The target is a bacterial Arc-like DNA binding domain-containing protein.

Target sequence: MAERKAISLRLDPAVHDAIARWAADDLRSVNAQIEVILRDGLRRAGRLSNNTGELPKRGRPRKDAAKSNDA

Starting antibody Fv, numbered sequentially along each chain: VH: QVQLLQSGAELVRPGSSVKISCKASGYSLLKIAIHWVKQRPGQGLEWIGQIRLFNGETHYNGNFRDKATLTADKSSSTAYMHLSSLTSEDSAVYFCARFGASEGPKAYWGQGTLVTVSA VL: DIQMTQSPASLSVSVGETVTITCRASENLDNNLIWYQQKQGKSPQLLVYAASKLVDGVPSRFSGSGSGTQYSLKINSLQSEDFGSYYCQHVLLYPYTFGAGTKLEIK

Computed backbone of the complex, before any changes:
Amino acid sequence: MAERKAISLRLDPAVHDAIARWAADDLRSVNAQIEVILRDGLRRAGRLSNNTGELPKRGRPRKDAAKSNDA
Amino acid sequence: QVQLLQSGAELVRPGSSVKISCKASGYSLLKIAIHWVKQRPGQGLEWIGQIRLFNGETHYNGNFRDKATLTADKSSSTAYMHLSSLTSEDSAVYFCARFGASEGPKAYWGQGTLVTVSA
Amino acid sequence: DIQMTQSPASLSVSVGETVTITCRASENLDNNLIWYQQKQGKSPQLLVYAASKLVDGVPSRFSGSGSGTQYSLKINSLQSEDFGSYYCQHVLLYPYTFGAGTKLEIK
Repeated sequence: MAERKAISLRLDPAVHDAIARWAADDLRSVNAQIEVILRDGLRRAGRLSNNTGELPKRGRPRKDAAKSNDA
Repeated sequence: QVQLLQSGAELVRPGSSVKISCKASGYSLLKIAIHWVKQRPGQGLEWIGQIRLFNGETHYNGNFRDKATLTADKSSSTAYMHLSSLTSEDSAVYFCARFGASEGPKAYWGQGTLVTVSA
Repeated sequence: DIQMTQSPASLSVSVGETVTITCRASENLDNNLIWYQQKQGKSPQLLVYAASKLVDGVPSRFSGSGSGTQYSLKINSLQSEDFGSYYCQHVLLYPYTFGAGTKLEIK
């Protein structure tokens, strides 16, 4: 049985508040929002095992890489 | 108040394509996602994907990867869904939707666009 | 992808009865689950978010419960306006899949 790993975070309050607002806008928990943001960032960086939510079609780079760094 | 107004019904032939629009009015649209949902007659809801108007970022259900392409025009607050290589399986009502939580949790749905694929 | 198993597929019940609809997910949703009501020919309407939080304006006879992989929507003292279809949806990870739906019909 695979369990999720827990880690404690210390975030800049402005970053935390932005994540919390985003989570509220998408009607999901802050923890789920952080997971989605991290997965998108890892995928754009080529550091996520490729298998889920296949990125959009070839021909136009997705803005996924830009969003991981607040471009 | 937030409204999502979709383009009108489409009657199209197999093998063709169609582009459905979803125009958002009201405040606070740029940061939220516009979701697209399929509902075949008498059947349930299928999530197609989402797009954020601010930057065009998309996520798709893999079942629709080769069927649907989502785009957005930020200046007109309009999301689009392009459906390609239409077959009778694509005959459905297509909804756009968004969530909003700033004044309490809500979901805003467009009125739906009926697409009928007929020979 | 997270699979959502919703049951029952349909119910035939009378006004005043209590109804429970269930949704089982293939993995822990951490309460990232939404319930919708859809009337014939209309767009879906949000009833419950975060598994148990009732949207403003939804009658208190509706309640959501559950955790982990198992969730329920309960309708106490069913009213005539409650007939229609009900769907669960998770919002944990992409894709945001729906349950297959429950059609609630008047007996």

Nothing here is measured: the structures and the effects on binding are all computed predictions.

The first mutant carries heavy-chain p.Glu57Leu, in CDR-H2, and ranks about level with the starting design. Glu57 forms a salt bridge with target Arg44 but also lies near the like charge of target Asp40, whereas leucine only grazes these residues in a shifted pose. Losing an attraction and a repulsion together may roughly cancel out. The starting design remains the parent sequence.

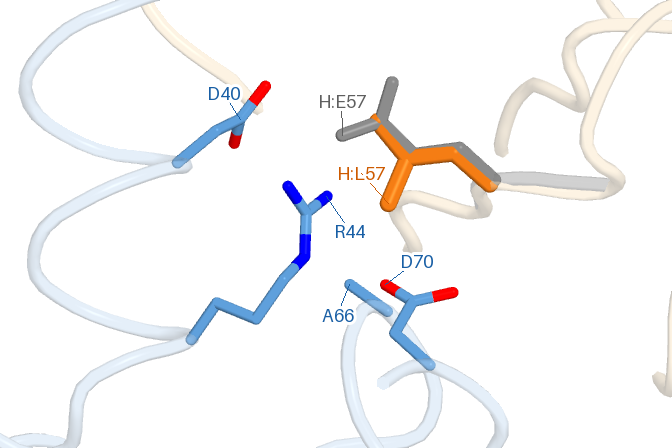
Heavy-chain p.Glu57Leu near target Asp40 and Arg44, with the old side chain in gray, the new one in orange and target residues in blue. Here and below, any dashes link polar atoms that lie close in one sampled model; the text follows the consensus of the predictions, so the two can differ.

Heavy-chain p.Ile32Val and p.Thr58Leu, together with light-chain p.Asn28Arg and p.Tyr94His, are predicted to impair binding. Light-chain Tyr94 rests against target Val36, which histidine hardly reaches, and heavy-chain Val32 loses a faint contact with target Asp25. Heavy-chain position 58 stays peripheral, and light-chain Arg28 keeps the backbone hydrogen bond to target Arg4. Poorer packing on Val36 is a plausible cause, though not an isolated one, and the edits are dropped.

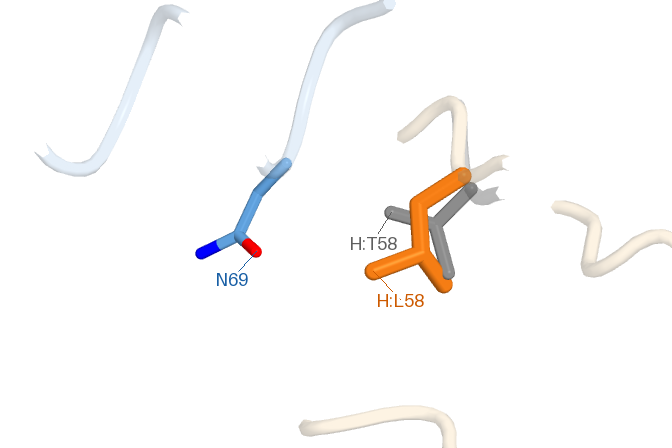
Heavy-chain p.Thr58Leu beside target Asn69, with the old binder laid onto the new pose.

Combining heavy-chain p.Ala101Ser with light-chain p.Asn32Arg and p.Leu92Asn is predicted to diminish binding sharply. In the parent sequence, heavy-chain Ala101 lies against target Ala24, and light-chain Asn32 hydrogen-bonds to the side chain and backbone of target Ser29. A long, charged arginine might disrupt that close polar fit, but the mutant cannot be placed reliably on the target, so this is conjecture. Nothing is kept.

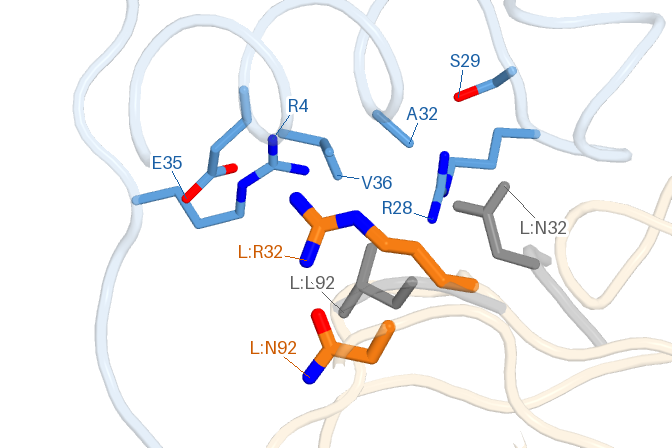
Light-chain p.Asn32Arg and p.Leu92Asn with target Arg4, Arg28, Ser29 and Ala32.

With heavy-chain p.Arg52Tyr alone, predicted affinity is essentially unchanged. This CDR-H2 arginine leans on target Trp22 and forms a salt bridge with target Asp26, at the price of sitting near target Arg28. Tyrosine keeps the packing and hydrogen-bonds to Trp22 and Asp26. The neutral contacts and relief of repulsion apparently offset the lost salt bridge, and the parent sequence stands.

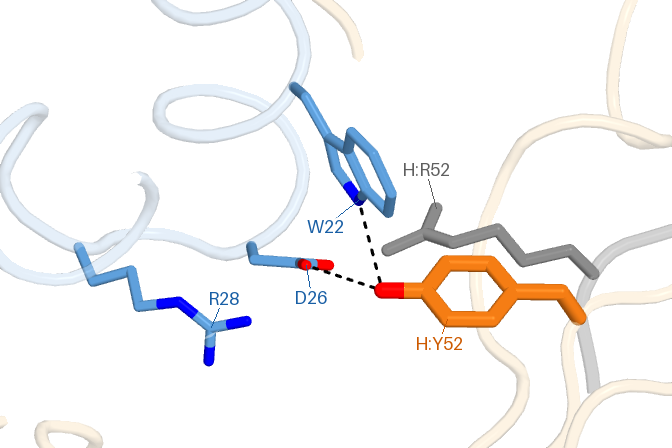
Heavy-chain p.Arg52Tyr among target Trp22, Asp26 and Arg28.

Heavy-chain p.Glu57Ile is expected neither to help nor to hurt. Isoleucine gives up the salt bridge to target Arg44, which it merely brushes, and removes the negative charge near target Asp40. This looks like the same even trade that leucine makes, and it is not adopted.

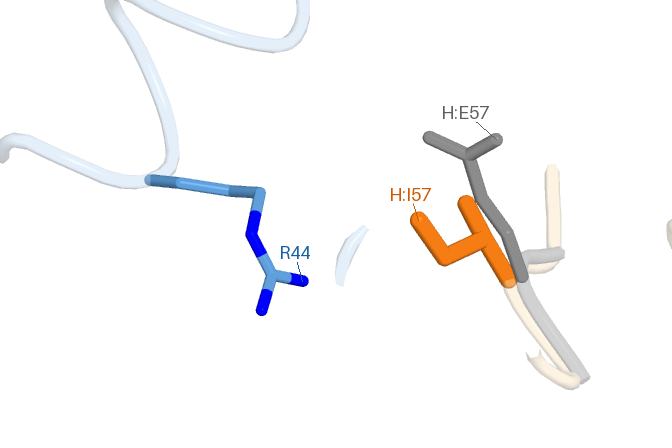
Heavy-chain p.Glu57Ile beside target Arg44, with the old binder laid onto the new pose.

When heavy-chain p.Asn55Lys and p.Phe99Tyr accompany light-chain p.Asn32Val and p.Leu93Asp, predicted affinity falls steeply. Heavy-chain Asn55 has no lasting target contact, but the other three sites do: heavy-chain Phe99 lies against target Asp26 and Leu27, light-chain Leu93 against target Arg39, and light-chain Asn32 holds target Ser29 through hydrogen bonds that a valine side chain cannot make. No trustworthy pose emerges, so the new contacts are unknown. Both mutants that replace Asn32 rank far worse, which casts suspicion on that site without isolating it. All four edits are discarded.

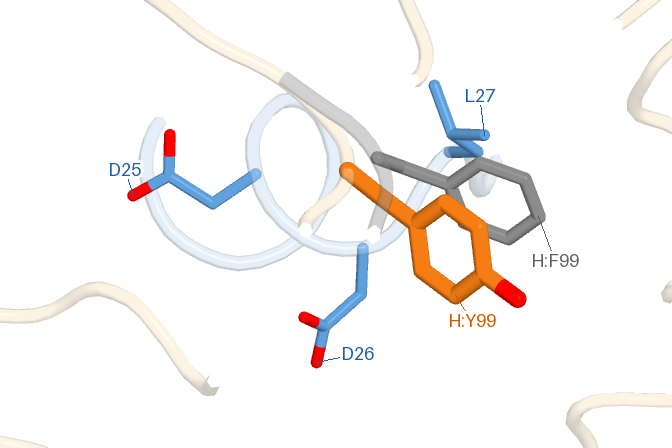
Heavy-chain p.Phe99Tyr with target Asp25, Asp26 and Leu27.

A mutant with heavy-chain p.Ile32Ser and p.Arg52Tyr plus light-chain p.Leu92Tyr is predicted to improve binding. The pose shifts, and in CDR-H1 the small Ser32 settles against target Asp25 while the backbone of neighbouring Ala33 gains a hydrogen bond to target Asp26. Heavy-chain Tyr52 covers target Trp22 and hydrogen-bonds to the same aspartate. In CDR-L3, where Leu92 makes only glancing contacts, tyrosine packs against target Arg4 and Ala32 and hydrogen-bonds to the arginine. Since Tyr52 alone makes little difference, the gain probably needs at least one of the other edits. All three enter the parent sequence.

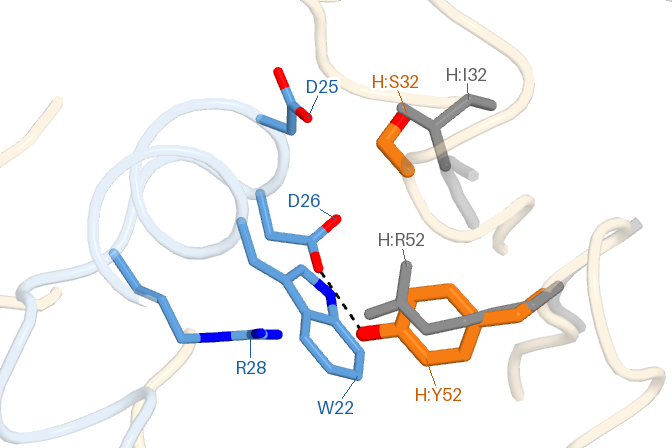
Heavy-chain p.Arg52Tyr and p.Ile32Ser with target Trp22, Asp25, Asp26 and Arg28.

Light-chain p.Tyr92Ser ranks about the same as this new parent sequence. Serine still hydrogen-bonds to target Arg4 in a shifted pose, but lacks the ring's packing against Arg4 and target Ala32. That packing therefore seems to add little, or the shift makes up for it. Tyr92 stays.

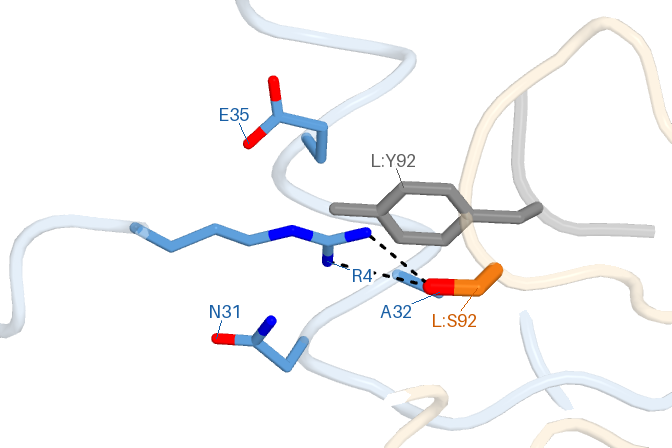
Light-chain p.Tyr92Ser near target Arg4, Asn31, Ala32 and Glu35.

Two residues along the same loop, light-chain p.Tyr94Val is expected to hurt binding. Tyrosine reaches Val36 on a target helix, whereas the shorter valine makes no stable contact. The pose moves, and light-chain Asn32 also loses its packing against target Arg28. Together with the earlier histidine mutant, this suggests that position 94 needs the reach of tyrosine, which is retained.

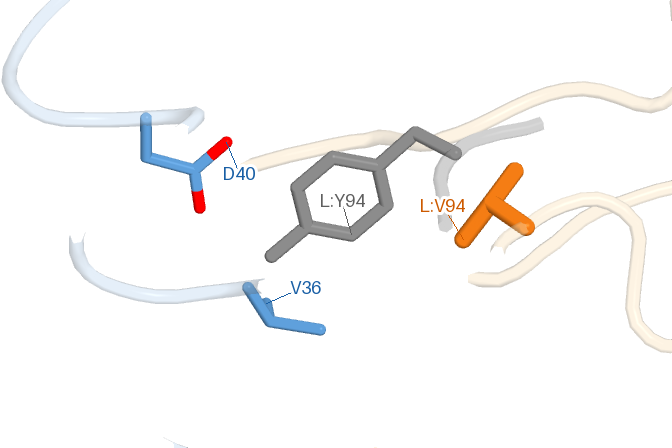
Light-chain p.Tyr94Val with target Val36 and Asp40.

Heavy-chain p.Glu57Leu, made on the current parent sequence, is predicted to boost binding. Here the glutamate forms salt bridges with target Arg43 and Arg44 while still sitting close to target Asp40. Leucine gives up these interactions and, as the pose adjusts, lies against target Trp22, whose indole suits a nonpolar partner. Light-chain Tyr94 also gains a hydrogen bond to target Arg43. The same edit is neutral in the starting design, where leucine does not pack against Trp22, so the intervening edits, perhaps the nearby heavy-chain Tyr52, seem to make that contact possible. Leu57 is carried forward.

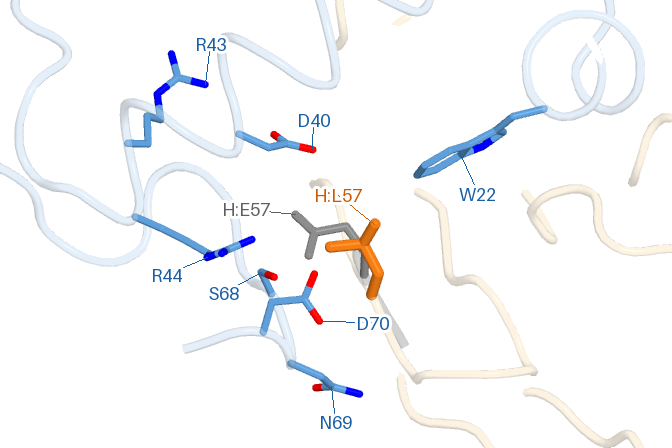
Heavy-chain p.Glu57Leu among target Trp22, Asp40, Arg43 and Arg44.

The mutant combining heavy-chain p.Tyr52Phe and p.Gly100Ile with light-chain p.Tyr92Phe and p.Tyr96Thr ranks worse. Heavy-chain Phe52 still covers target Trp22 but has no hydroxyl to hydrogen-bond to it or to target Asp26. Light-chain Phe92 likewise keeps its packing and loses the bond to target Arg4, and the short light-chain Thr96 loses the bond to target Arg28. Heavy-chain Ile100 only skims target Asp25. The shifted pose gains some contacts elsewhere but loses those of heavy-chain Ser32 and Ala33 with the two aspartates. The missing tyrosine hydrogen bonds are a likely cause, though no single edit can be blamed, and none is kept.

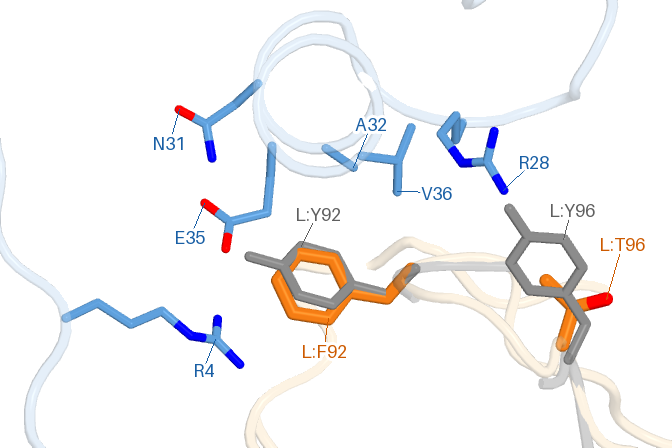
Light-chain p.Tyr92Phe and p.Tyr96Thr with target Arg4, Arg28, Ala32 and Val36.

With heavy-chain p.Tyr52Trp, p.Asn55His and p.Pro105Ile, predicted affinity falls. His55 stays clear of the target, and Ile105 rests on target Leu27 as the proline does. Trp52 spreads over target Trp22, Asp25 and Asp26 but makes neither of the tyrosine's hydrogen bonds. Heavy-chain His35 and Gln50 pick up bonds to Asp26, yet heavy-chain Ser32 and Ala33 again lose their hold, and light-chain Tyr94 loses a bond to target Asp40. The larger ring may be pushing the interface into a less favorable arrangement, though it is not tested alone. The parent sequence is unchanged.

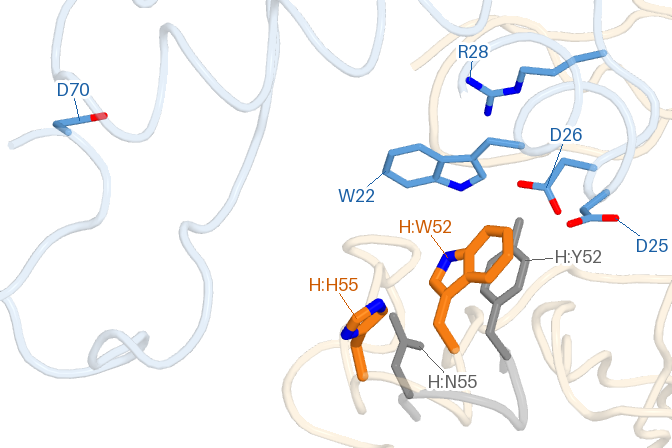
Heavy-chain p.Tyr52Trp and p.Asn55His with target Trp22, Asp25, Asp26 and Arg28.

Heavy-chain p.Lys106Arg, in CDR-H3, leaves predicted binding about where it is. Both side chains are positive and both only graze target Leu27, so there is probably little to gain or lose. Lysine is retained.

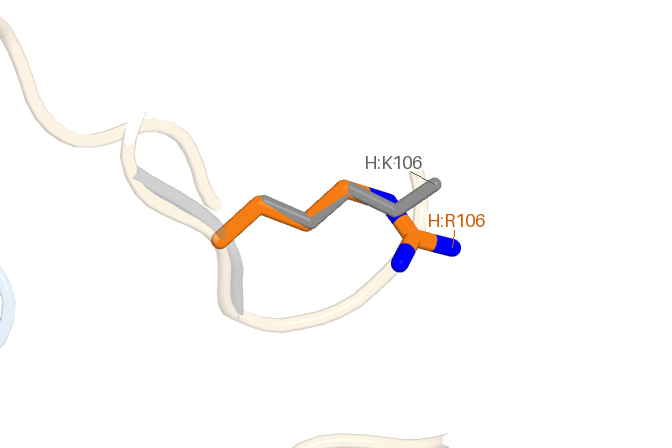
Heavy-chain p.Lys106Arg, with the old binder laid onto the new pose and no target residue close enough to be drawn.

Heavy-chain p.Ser28Thr and p.Ser102Gly come with light-chain p.Ser52Asn and p.Tyr92Trp, and predicted affinity rises. The three serine sites make no lasting target contact before or after. Light-chain Trp92 gives up the hydrogen bond to target Arg4, but its broad indole covers target Asn31 and Glu35 as well as Arg4 and Ala32. Neighbouring light-chain Val91 loses a backbone hydrogen bond to target Arg28. The wider packing is the most plausible source of the gain, although indirect effects of the other edits cannot be excluded. All four join the parent sequence.

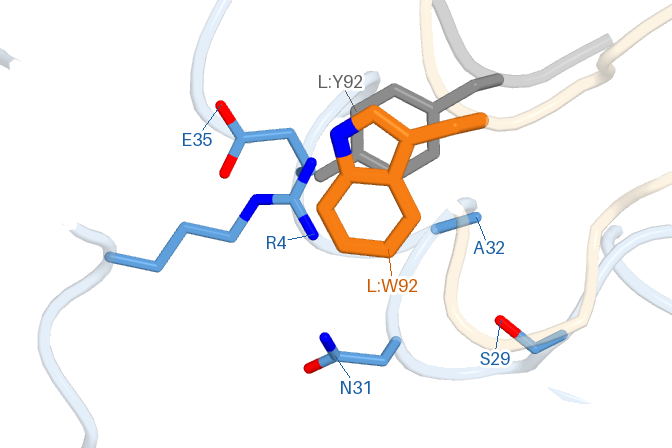
Light-chain p.Tyr92Trp with target Arg4, Asn31, Ala32 and Glu35.

Heavy-chain p.His59Arg and p.Gly100Phe, with light-chain p.Asn28Leu and p.Trp92Tyr, are predicted to impair binding. Heavy-chain His59 hydrogen-bonds to and rests against target Asp40; arginine forms a salt bridge there but brings its charge close to target Arg43. Heavy-chain Phe100 finds no steady partner. Light-chain Leu28 exchanges a backbone hydrogen bond to target Arg4 for packing against Met1 and Arg4, while light-chain Tyr92 hydrogen-bonds to target Arg4 and Glu35 but packs only against Ala32. As the pose shifts, CDR-H2 meets target Pro56, Arg58 and Gly59, and heavy-chain Leu57 leaves target Trp22. Lost packing and added repulsion may outweigh the new bonds, and the edits are dropped.

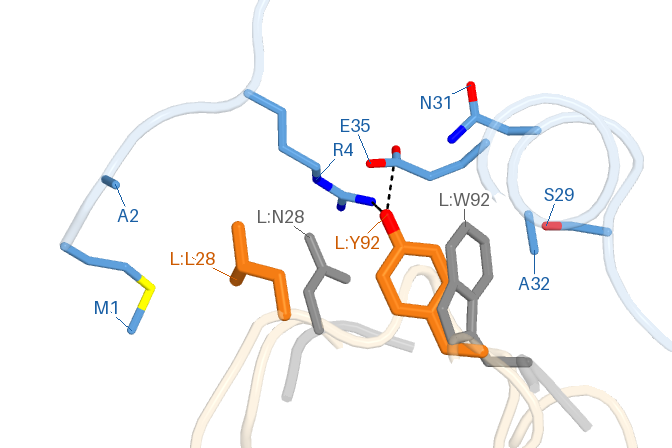
Light-chain p.Trp92Tyr and p.Asn28Leu with target Met1, Arg4, Ala32 and Glu35.

The best design carries heavy-chain p.Ser28Thr, p.Ile32Ser, p.Arg52Tyr, p.Glu57Leu and p.Ser102Gly, with light-chain p.Ser52Asn and p.Leu92Trp. It ranks far better than the starting design, and its interface is predicted with confidence.

Final sequence: VH: QVQLLQSGAELVRPGSSVKISCKASGYTLLKSAIHWVKQRPGQGLEWIGQIYLFNGLTHYNGNFRDKATLTADKSSSTAYMHLSSLTSEDSAVYFCARFGAGEGPKAYWGQGTLVTVSA VL: DIQMTQSPASLSVSVGETVTITCRASENLDNNLIWYQQKQGKSPQLLVYAANKLVDGVPSRFSGSGSGTQYSLKINSLQSEDFGSYYCQHVWLYPYTFGAGTKLEIK

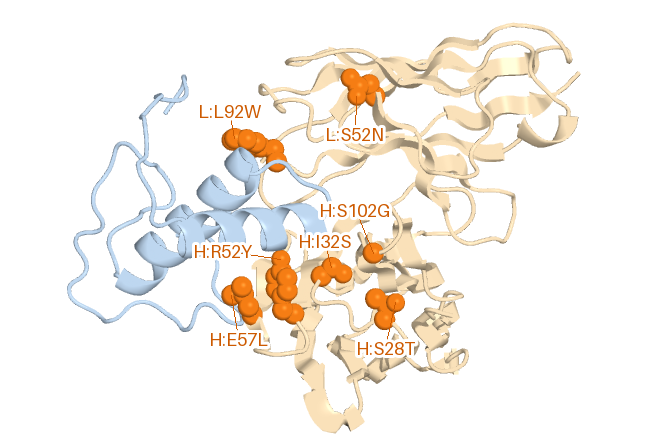
The whole final complex, with the target in pale blue, the binder in pale orange and the side chains that differ from the start as orange spheres.

The predictions favor a binder whose heavy chain holds the target from Trp22 to Leu27. Tyrosine suits heavy-chain position 52, offering a ring and a hydroxyl to target Trp22 and Asp26, and leucine at 57 helps once it can reach that tryptophan. A small serine at heavy-chain 32 fits against target Asp25, with the adjacent backbone bonding to Asp26. Heavy-chain Phe99 and Pro105 supply nonpolar surface for target Leu27, and heavy-chain His59 a hydrogen bond for target Asp40.

On the light chain, the predictions favor a broad tryptophan at 92 across target Arg4, Asn31, Ala32 and Glu35, and a tyrosine at 94 long enough to reach target Val36 and Asp40. They also appear to favor keeping the polar pairings of light-chain Asn32 with target Ser29 and light-chain Tyr96 with target Arg28. The clearest thing to avoid is shortening light-chain Tyr94. Replacing light-chain Asn32 or Tyr96, or putting phenylalanine or tryptophan at heavy-chain 52, also looks unfavorable, though that evidence comes only from mutants with several edits.